Designing a nanobody against a Chloroflexota nucleotidyltransferase domain-containing protein

The target is a nucleotidyltransferase domain-containing protein from a Chloroflexota bacterium.

Target sequence: MGTRPGFVTEQIERFVARLRRELEVEQVILFGSYAYGRPHRWSDMDVVVLSPTFAGLDRIARLEWLERIAWEAATHAIEPIGLTPEEYTQASPLSLLGEVREKGIVVYDARHPERSPALALREGRVAYREREADDADGAGTDP

Starting nanobody, numbered sequentially along the chain: DVQLQASGGGSVQAGGSLRLSCVASQNISSILSMGWYRQVPGSQRERVALIANTYINYAGSVEGRFTISRDNAKNSIYLQMNNLKPEDSAVYYCRASLGNGYWGQGTQVTVSS

The predicted pose of the binder on its target:
């Protein structure tokens, strides 16, 4: 892989720390190639930021705010989407956000602020690989 | 998907100027932010400049020397690079965000002392 070990968790940690200075962060959820795909050196880390602070702001204002935070945190690899918790809960299961709810990895949760993104990411990726092995119908090559 | 094509790189002596261009495959008025990054072989890409509807940001090392600008009619952003230094030598990449991030191919900038 073209990135150093720990790169993903460092990016997430910087971003979350900066976010918490400016808004009430309920969750940050990683999705896309770094969560359940095969990232390459050009892949961005797709994240959903859940915050009640976004209420009353349109989508463009939220994204510009989050992009500024990502820039200030020196985290150029993160591609954020800002939602209220209500919007996230009400999203169609057939939409991108439905996929995020099903397959995304919660890398920050305000109810457990001490839990590291590194642990959350490792546990989420183990669960994903186990689902992939089951879907392969036991056709693996090794016992 | 957004395709981005960066151009305008080349060789120049220290103190010189270059202007990079990046053309997007779709209307950039719907693109939330665009920017320039650069990479020296063996290093991580680093931020250079970012332009959005409500703000412009620069890396400290280029502030005052580089200017990012946007032309919606040409679906393009530009990077005017003045007073170039050898440490500005790198491959420069254009990036656009629509919620997802898209990267262009690089254009080489080489500044000789």
């Amino acid at each position: 892989m073209g990135t150093r070990p720990g790169f993903v968790t460092e990016q997430i940690e910087r971003f979350v720390a900066r976010l918490r200075r400016e808004l009430e962060v309920e969750q940050v959820i990683l999705f896309g190639s770094y969560a359940y795909g095969r990232p390459h050196r050009w892949s961005d880390m797709d994240v959903v930021v859940l915050s009640p602070t976004f209420a009353g702001l349109d989508r463009i204002a939220r994204l510009e705010w989050l992009e500024r935070i990502a820039w200030e945190a020196a985290t150029h690899a993160i591609e954020p989407i800002g939602l209220t918790p209500e919007e996230y809960t009400q999203a169609s299961p057939l939409s991108l956000l439905g996929e995020v709810r099903e397959k995304g990895i919660v890398v920050y949760d305000a109810r457990h602020p001490e839990r590291s993104p590194a642990l959350a990411l490792r546990e989420g990726r183990v669960a994903y690989r186990e689902r992939e092995a089951d879907d392969a119908d036991g056709a693996g090559t090794d016992p | 998907d957004v395709q981005l094509q960066a151009s305008g790189g080349g060789s120049v002596q220290a103190g010189g100027s270059l202007r990079l261009s990046c053309v997007a495959s779709q209307n950039i008025s719907s693109i939330l932010s665009m920017g320039w990054y650069r990479q020296v072989p063996g290093s991580q890409r680093e931020r250079v400049a970012l332009i959005a509807n409500t703000y412009i940001n620069y890396a400290g090392s280029v502030e005052g020397r580089f200017t990012i600008s946007r032309d919606n009619a040409k679906n393009s952003i530009y990077l005017q690079m003045n007073n170039l230094k050898p440490e500005d030598s790198a491959v420069y990449y254009c990036r656009a965000s629509l919620g997802n991030g898209y990267w262009g191919q690089g254009t080489q900038v080489t500044v000789s002392s």

All structures and binding effects here come from computation, not laboratory measurement.

1. The binder's CDR2 residue Asn53 hydrogen-bonds to target Glu64 through both backbone and side chain. Is the p.Asn53Gln variant going to bind worse? Prediction: no, about equally. Gln53 keeps only the backbone bond, while neighbouring Thr54 adds one to Glu64, perhaps compensating. The starting design remains the incumbent, the best so far.

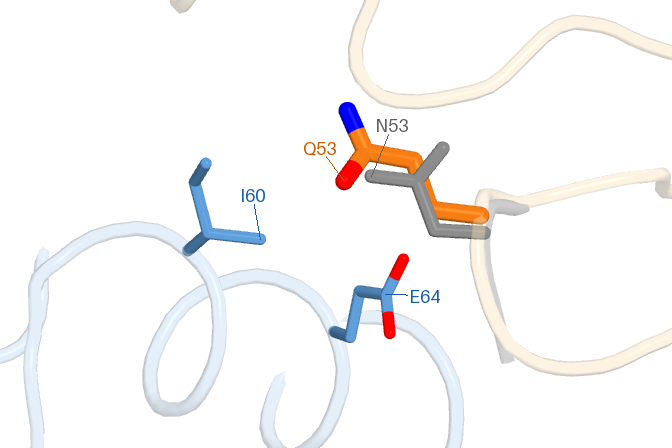
The p.Asn53Gln mutation beside target Ile60 and Glu64, with the old side chain gray, the new one orange and target residues blue. The close-ups each come from a single predicted structure, whose polar contacts are dashed; the discussion ignores those that don't recur across predictions.

2. In CDR2, Ala52 rests against target Glu64, Tyr55 against Glu64 and Arg68, and Asn57 against Trp71. What is the effect of p.Ala52Gly, p.Tyr55Trp and p.Asn57Val on binding? Prediction: negative. No reliable bound structure emerges, so contacts cannot explain the loss. The incumbent stays.

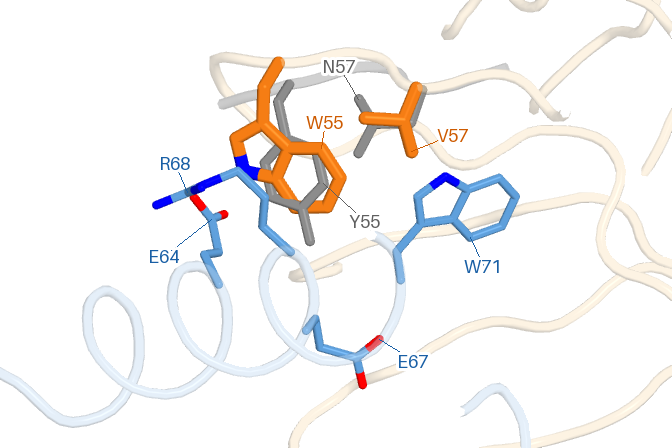
The p.Tyr55Trp and p.Asn57Val mutations with target Glu64, Glu67, Arg68 and Trp71.

3. Binder Asn53 bonds to target Glu64; in CDR3, Leu98 has no lasting contact and Gly99 grazes target Leu63 and Glu79. Would a variant with p.Asn53Tyr, p.Leu98Val and p.Gly99Leu be preferred? Prediction: no, the incumbent binds better. The variant's placement is uncertain, and no single mutation can be blamed.

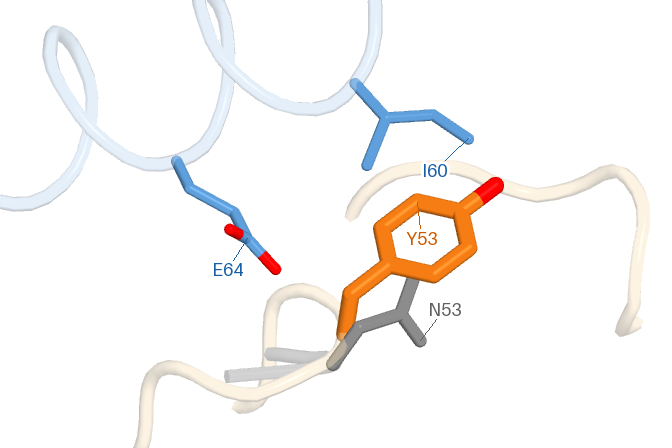
The p.Asn53Tyr mutation with target Ile60 and Glu64.

4. Leu32 in CDR1 sits against target Ile60 and Leu63, Leu50 in CDR2 against Trp71, and Asn53 bonds to Glu64. How do p.Leu32Ile, p.Leu50Gly and p.Asn53Gln look for binding? Prediction: promising, as binding improves. Ile32 keeps its hydrophobic partners and adds Glu64, Gly50 only skims Trp71, and Gln53 retains the backbone bond. Since p.Asn53Gln alone was neutral, the gain probably involves the other mutations, perhaps by making room for the target's bulky Trp71. This becomes the incumbent.

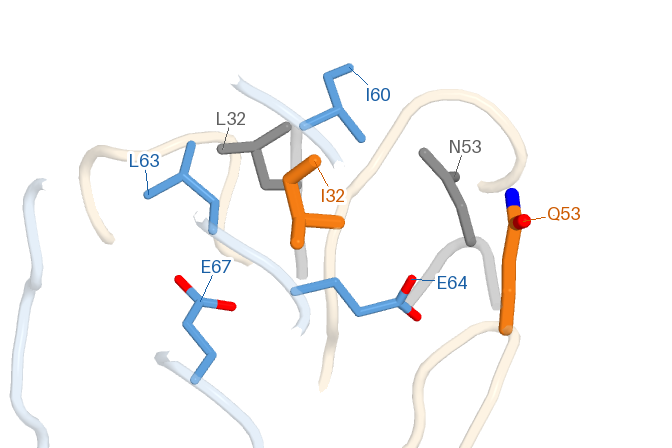
The p.Leu32Ile and p.Asn53Gln mutations with target Ile60, Leu63, Glu64 and Glu67.

5. Binder Asn57 touches target Trp71, and Ser97 in CDR3 hydrogen-bonds to target Glu67. Do p.Asn57Gln and p.Ser97Asp disrupt association? Prediction: yes, severely. There is no dependable model of the complex, but Asp97 would bring a negative charge close to Glu67, making repulsion a plausible cause. Neither mutation is kept.

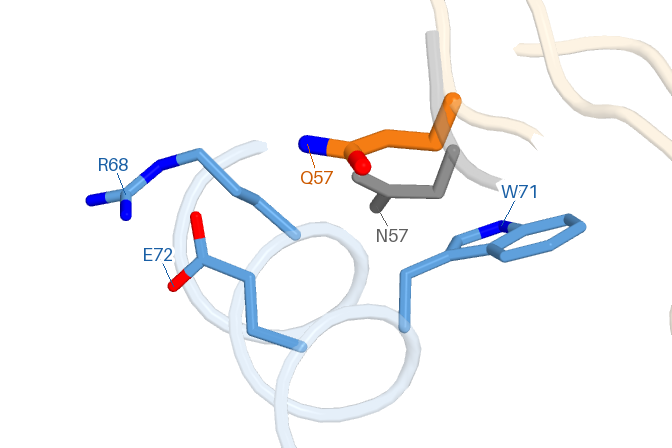
The p.Asn57Gln mutation with target Arg68, Trp71 and Glu72.

6. In the incumbent, Tyr55 leans on target Arg68. Is the p.Tyr55Trp variant going to bind worse? Prediction: no, far better. Trp55 spreads across target Glu67, Arg68 and Trp71 and hydrogen-bonds to the backbone of Glu64. Its larger ring system probably covers this helix more fully while still supplying a hydrogen-bond donor. The mutation fared badly within variant 2, so context appears to matter. This is the new incumbent.

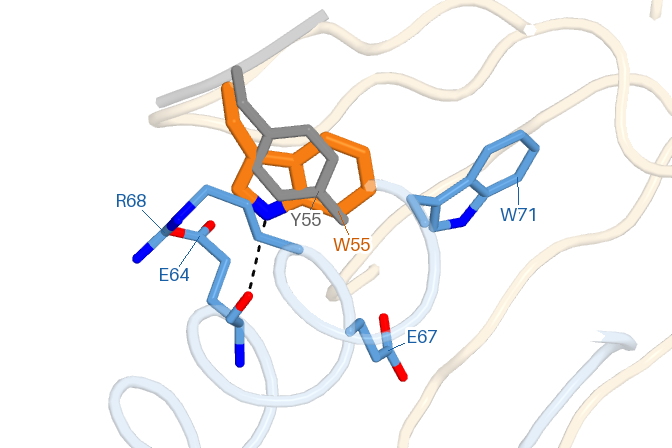
The p.Tyr55Trp mutation with target Glu64, Glu67, Arg68 and Trp71.

7. Binder Gly50 makes only glancing contact with target Trp71. What is the effect of p.Gly50Ser on binding? Prediction: negative. Ser50 now presses against Trp71, but the binder's Trp55 loses that contact. Even a small side chain here seems to interfere with the meeting of the two tryptophans. Glycine stays.

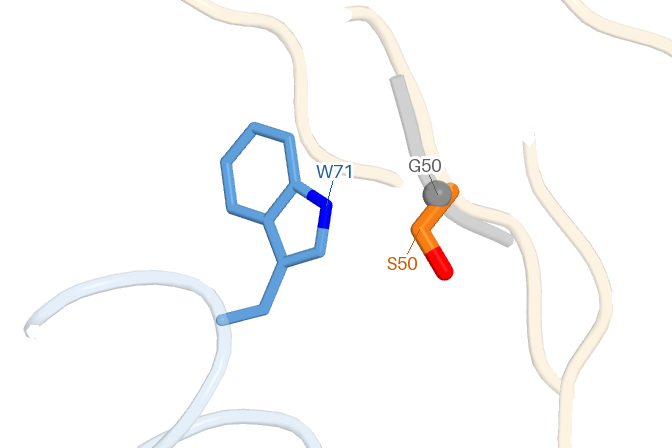
The p.Gly50Ser mutation with target Trp71.

8. Gly35 in CDR1 brushes target Trp71, while Ser97 bonds to target Glu67. Would a variant with p.Gly35His and p.Ser97Leu be preferred? Prediction: no, the incumbent binds far better. His35 hydrogen-bonds to Trp71 and Leu97 lies against Glu67, but the binder shifts position. Its Ser33 loses a bond to Glu67, and its Tyr37 leaves Trp71 and Ala77. Crowding and the loss of hydroxyl partners for the glutamate may both contribute.

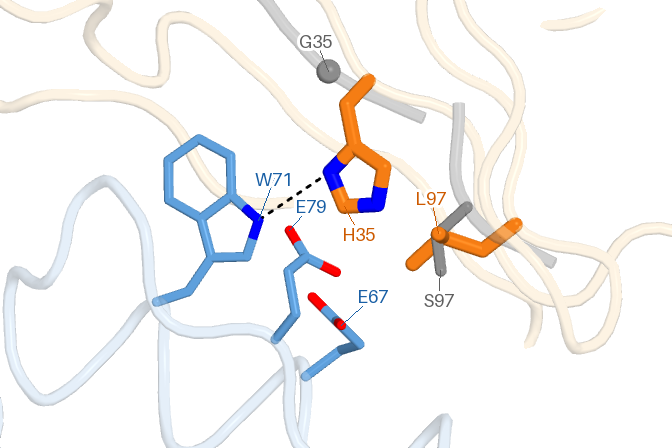
The p.Ser97Leu and p.Gly35His mutations with target Glu67, Trp71 and Glu79.

9. Binder Ala52 now scarcely reaches target Glu64, and Asn57 rests on Trp71. How do p.Ala52Gly and p.Asn57Val look for binding? Prediction: promising, with binding improved. Gly52 remains marginal, Val57 contacts both Trp71 and Glu72, and binder Trp55 gains another bond to Glu64. Valine may suit the aromatic surface and glycine may let the loop settle, though their effects cannot be separated. The new incumbent contains all of variant 2's mutations, suggesting that they depend on the changes from variant 4.

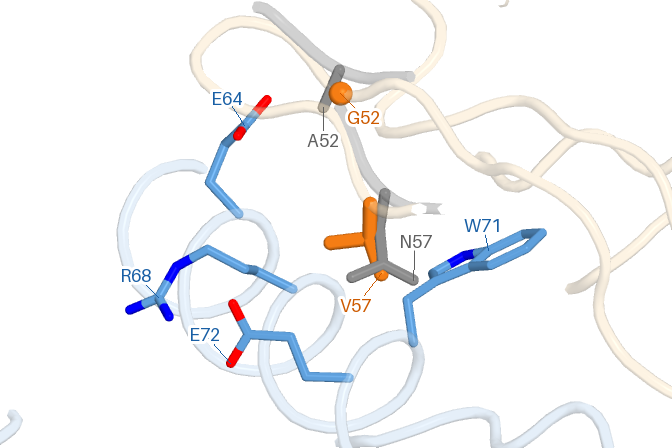
The p.Asn57Val and p.Ala52Gly mutations with target Glu64, Arg68, Trp71 and Glu72.

10. Binder Trp55 spans the target helix from Glu64 to Trp71, Leu98's backbone bonds to target Arg59, and Gly99 lightly touches the surface nearby. Do p.Trp55Lys, p.Leu98Gly and p.Gly99Ile disrupt association? Prediction: yes, greatly. The complex cannot be modelled with confidence. Losing the broad tryptophan ring is one likely contributor, and the incumbent stands.

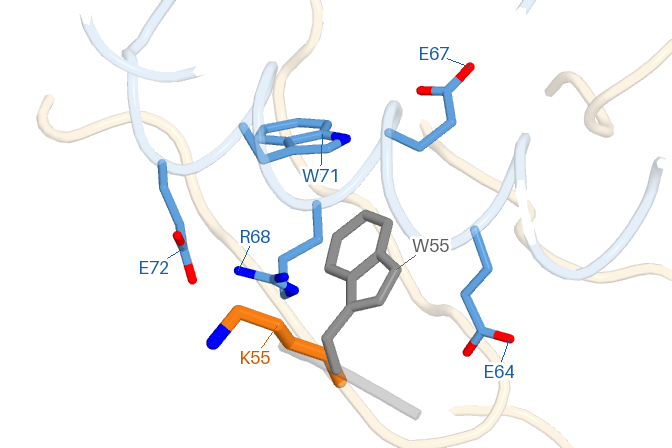
The p.Trp55Lys mutation with target Glu64, Glu67, Arg68, Trp71 and Glu72.

11. Binder Val57 contacts target Trp71 and Glu72, and the backbone of Gly101 in CDR3 bonds to Glu79. Is a variant with p.Val57Thr and p.Gly101Tyr going to bind worse? Prediction: yes, far worse. Thr57 keeps only Trp71. Tyr101 bonds to Glu67 and lies against Glu79, but binder Arg95 loses its salt bridges to target Asp44 and Glu79. The ring may displace these charge pairs. Both mutations are dropped.

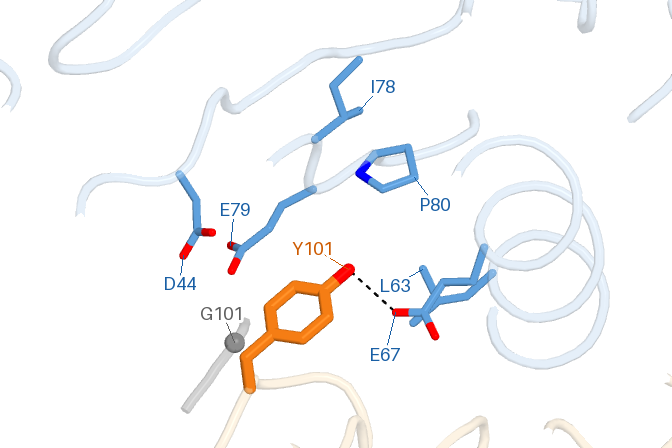
The p.Gly101Tyr mutation with target Asp44, Leu63, Glu67, Ile78, Glu79 and Pro80.

12. Binder Gly50 skims target Trp71, while Arg95 in CDR3 pairs with target Asp44 and Glu79. What is the effect of p.Gly50Tyr and p.Arg95Asn on binding? Prediction: strongly negative. No trustworthy binding position is found. Short, neutral asparagine cannot form salt bridges, and tyrosine could crowd Trp71. The incumbent remains.

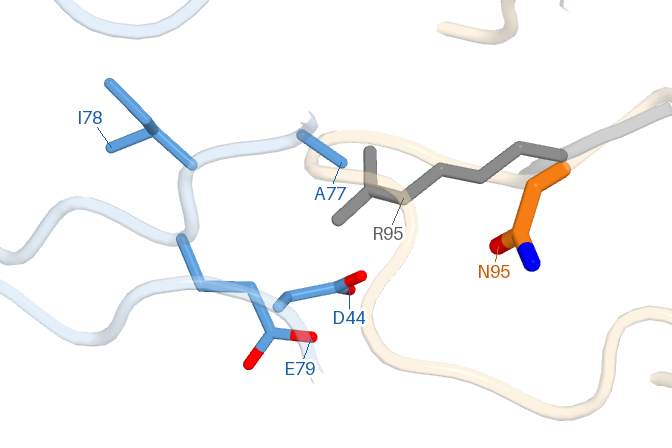
The p.Arg95Asn mutation, overlaid on the incumbent's pose, with target Asp44, Ala77, Ile78 and Glu79.

13. Binder Gly50 and Gly99 touch the target only lightly, whereas Trp55 bonds to Glu64 and covers the adjoining helix. Would a variant with p.Gly50Pro, p.Trp55Leu and p.Gly99Ser be preferred? Prediction: no, the incumbent binds much better. The bound arrangement is unresolved, but proline could distort the binder's backbone, and leucine lacks tryptophan's breadth and side-chain donor.

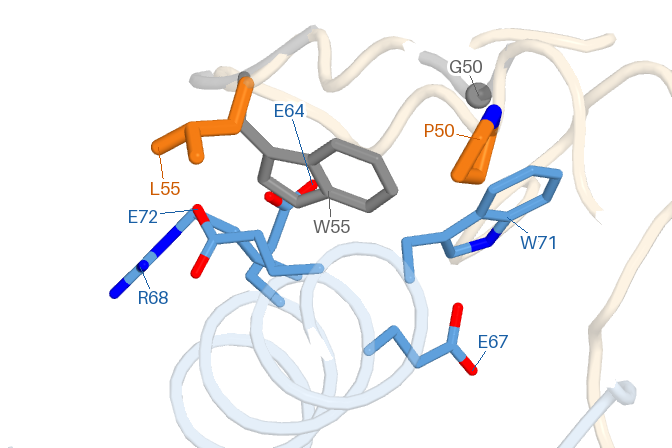
The p.Trp55Leu and p.Gly50Pro mutations, overlaid on the incumbent's pose, with target Glu64, Glu67, Arg68, Trp71 and Glu72.

14. Binder Gly50 and Trp55 both meet target Trp71, the former only faintly. How do p.Gly50Leu and p.Trp55Tyr, which restore the starting residues, look for binding? Prediction: poor, as binding deteriorates sharply. Leu50 contacts Trp71, Tyr55 touches only Glu64, and the binder's framework Tyr37 loses Trp71 and Ala77. Leucine may hold the helix away while the smaller ring covers less of it. The incumbent is retained.

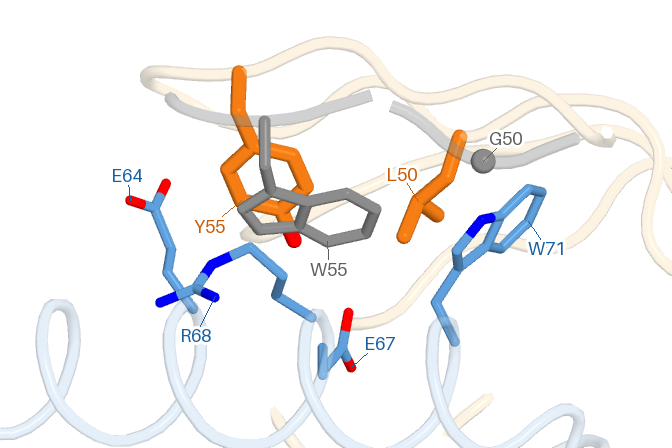
The p.Trp55Tyr and p.Gly50Leu mutations with target Glu64, Glu67, Arg68 and Trp71.

15. Binder Ile32 contacts target Ile60, Leu63 and Glu67, Trp55 covers the same helix, and Arg95 pairs with Asp44 and Glu79. Do p.Ile32Ala, p.Trp55Met and p.Arg95Lys disrupt association? Prediction: yes, severely. Lys95 preserves both salt bridges but loses Ala77, Ala32 loses Glu67, and Met55 misses Trp71. Keeping the charge evidently does not suffice, perhaps because so much packing is lost.

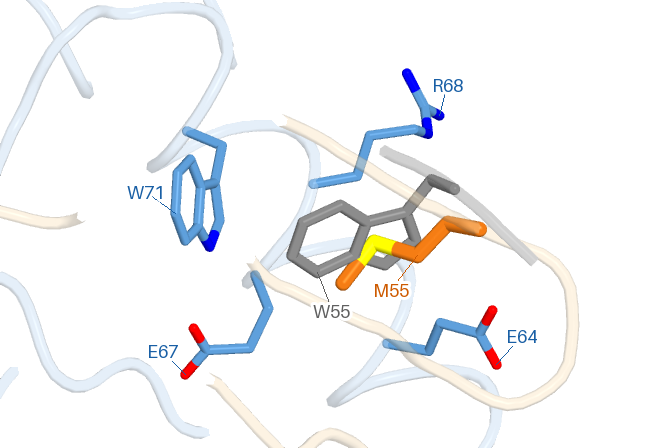
The p.Trp55Met mutation with target Glu64, Glu67, Arg68 and Trp71.

The best design overall is variant 9, predicted to bind far better than the start. It carries p.Leu32Ile, p.Leu50Gly, p.Ala52Gly, p.Asn53Gln, p.Tyr55Trp and p.Asn57Val.

Final sequence: DVQLQASGGGSVQAGGSLRLSCVASQNISSIISMGWYRQVPGSQRERVAGIGQTWIVYAGSVEGRFTISRDNAKNSIYLQMNNLKPEDSAVYYCRASLGNGYWGQGTQVTVSS

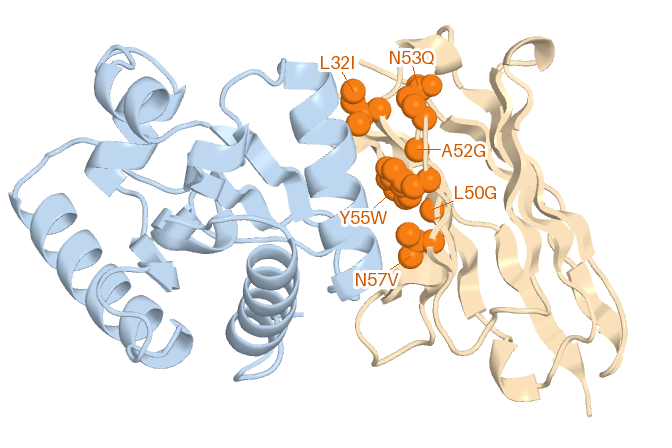
The final complex, with the target pale blue, the binder pale orange and side chains that differ from the start as orange spheres.

What does this target want? Along its helix from Ile60 to Glu72, the predictions favor tryptophan at binder position 55 and glycine at 50, the two choices supported by single mutations. The best design also places branched hydrophobic residues at 32 and 57 and glycine at 52, while 53 accepts asparagine or glutamine.

For the target's acidic residues, the predictions favor keeping Arg95 against Asp44 and Glu79, and Ser33 and Ser97 against Glu67. The framework contributes too, with Arg45, Tyr93 and Trp103 around target Trp42, and Tyr37 and Arg47 beside Trp71.

The predictions argue against adding a side chain at binder position 50 or replacing Trp55. More tentatively, because these changes came in combinations, they also disfavor bulk at 35, 99 and 101, an acidic or greasy residue at 97, and loss of the positive charge at 95.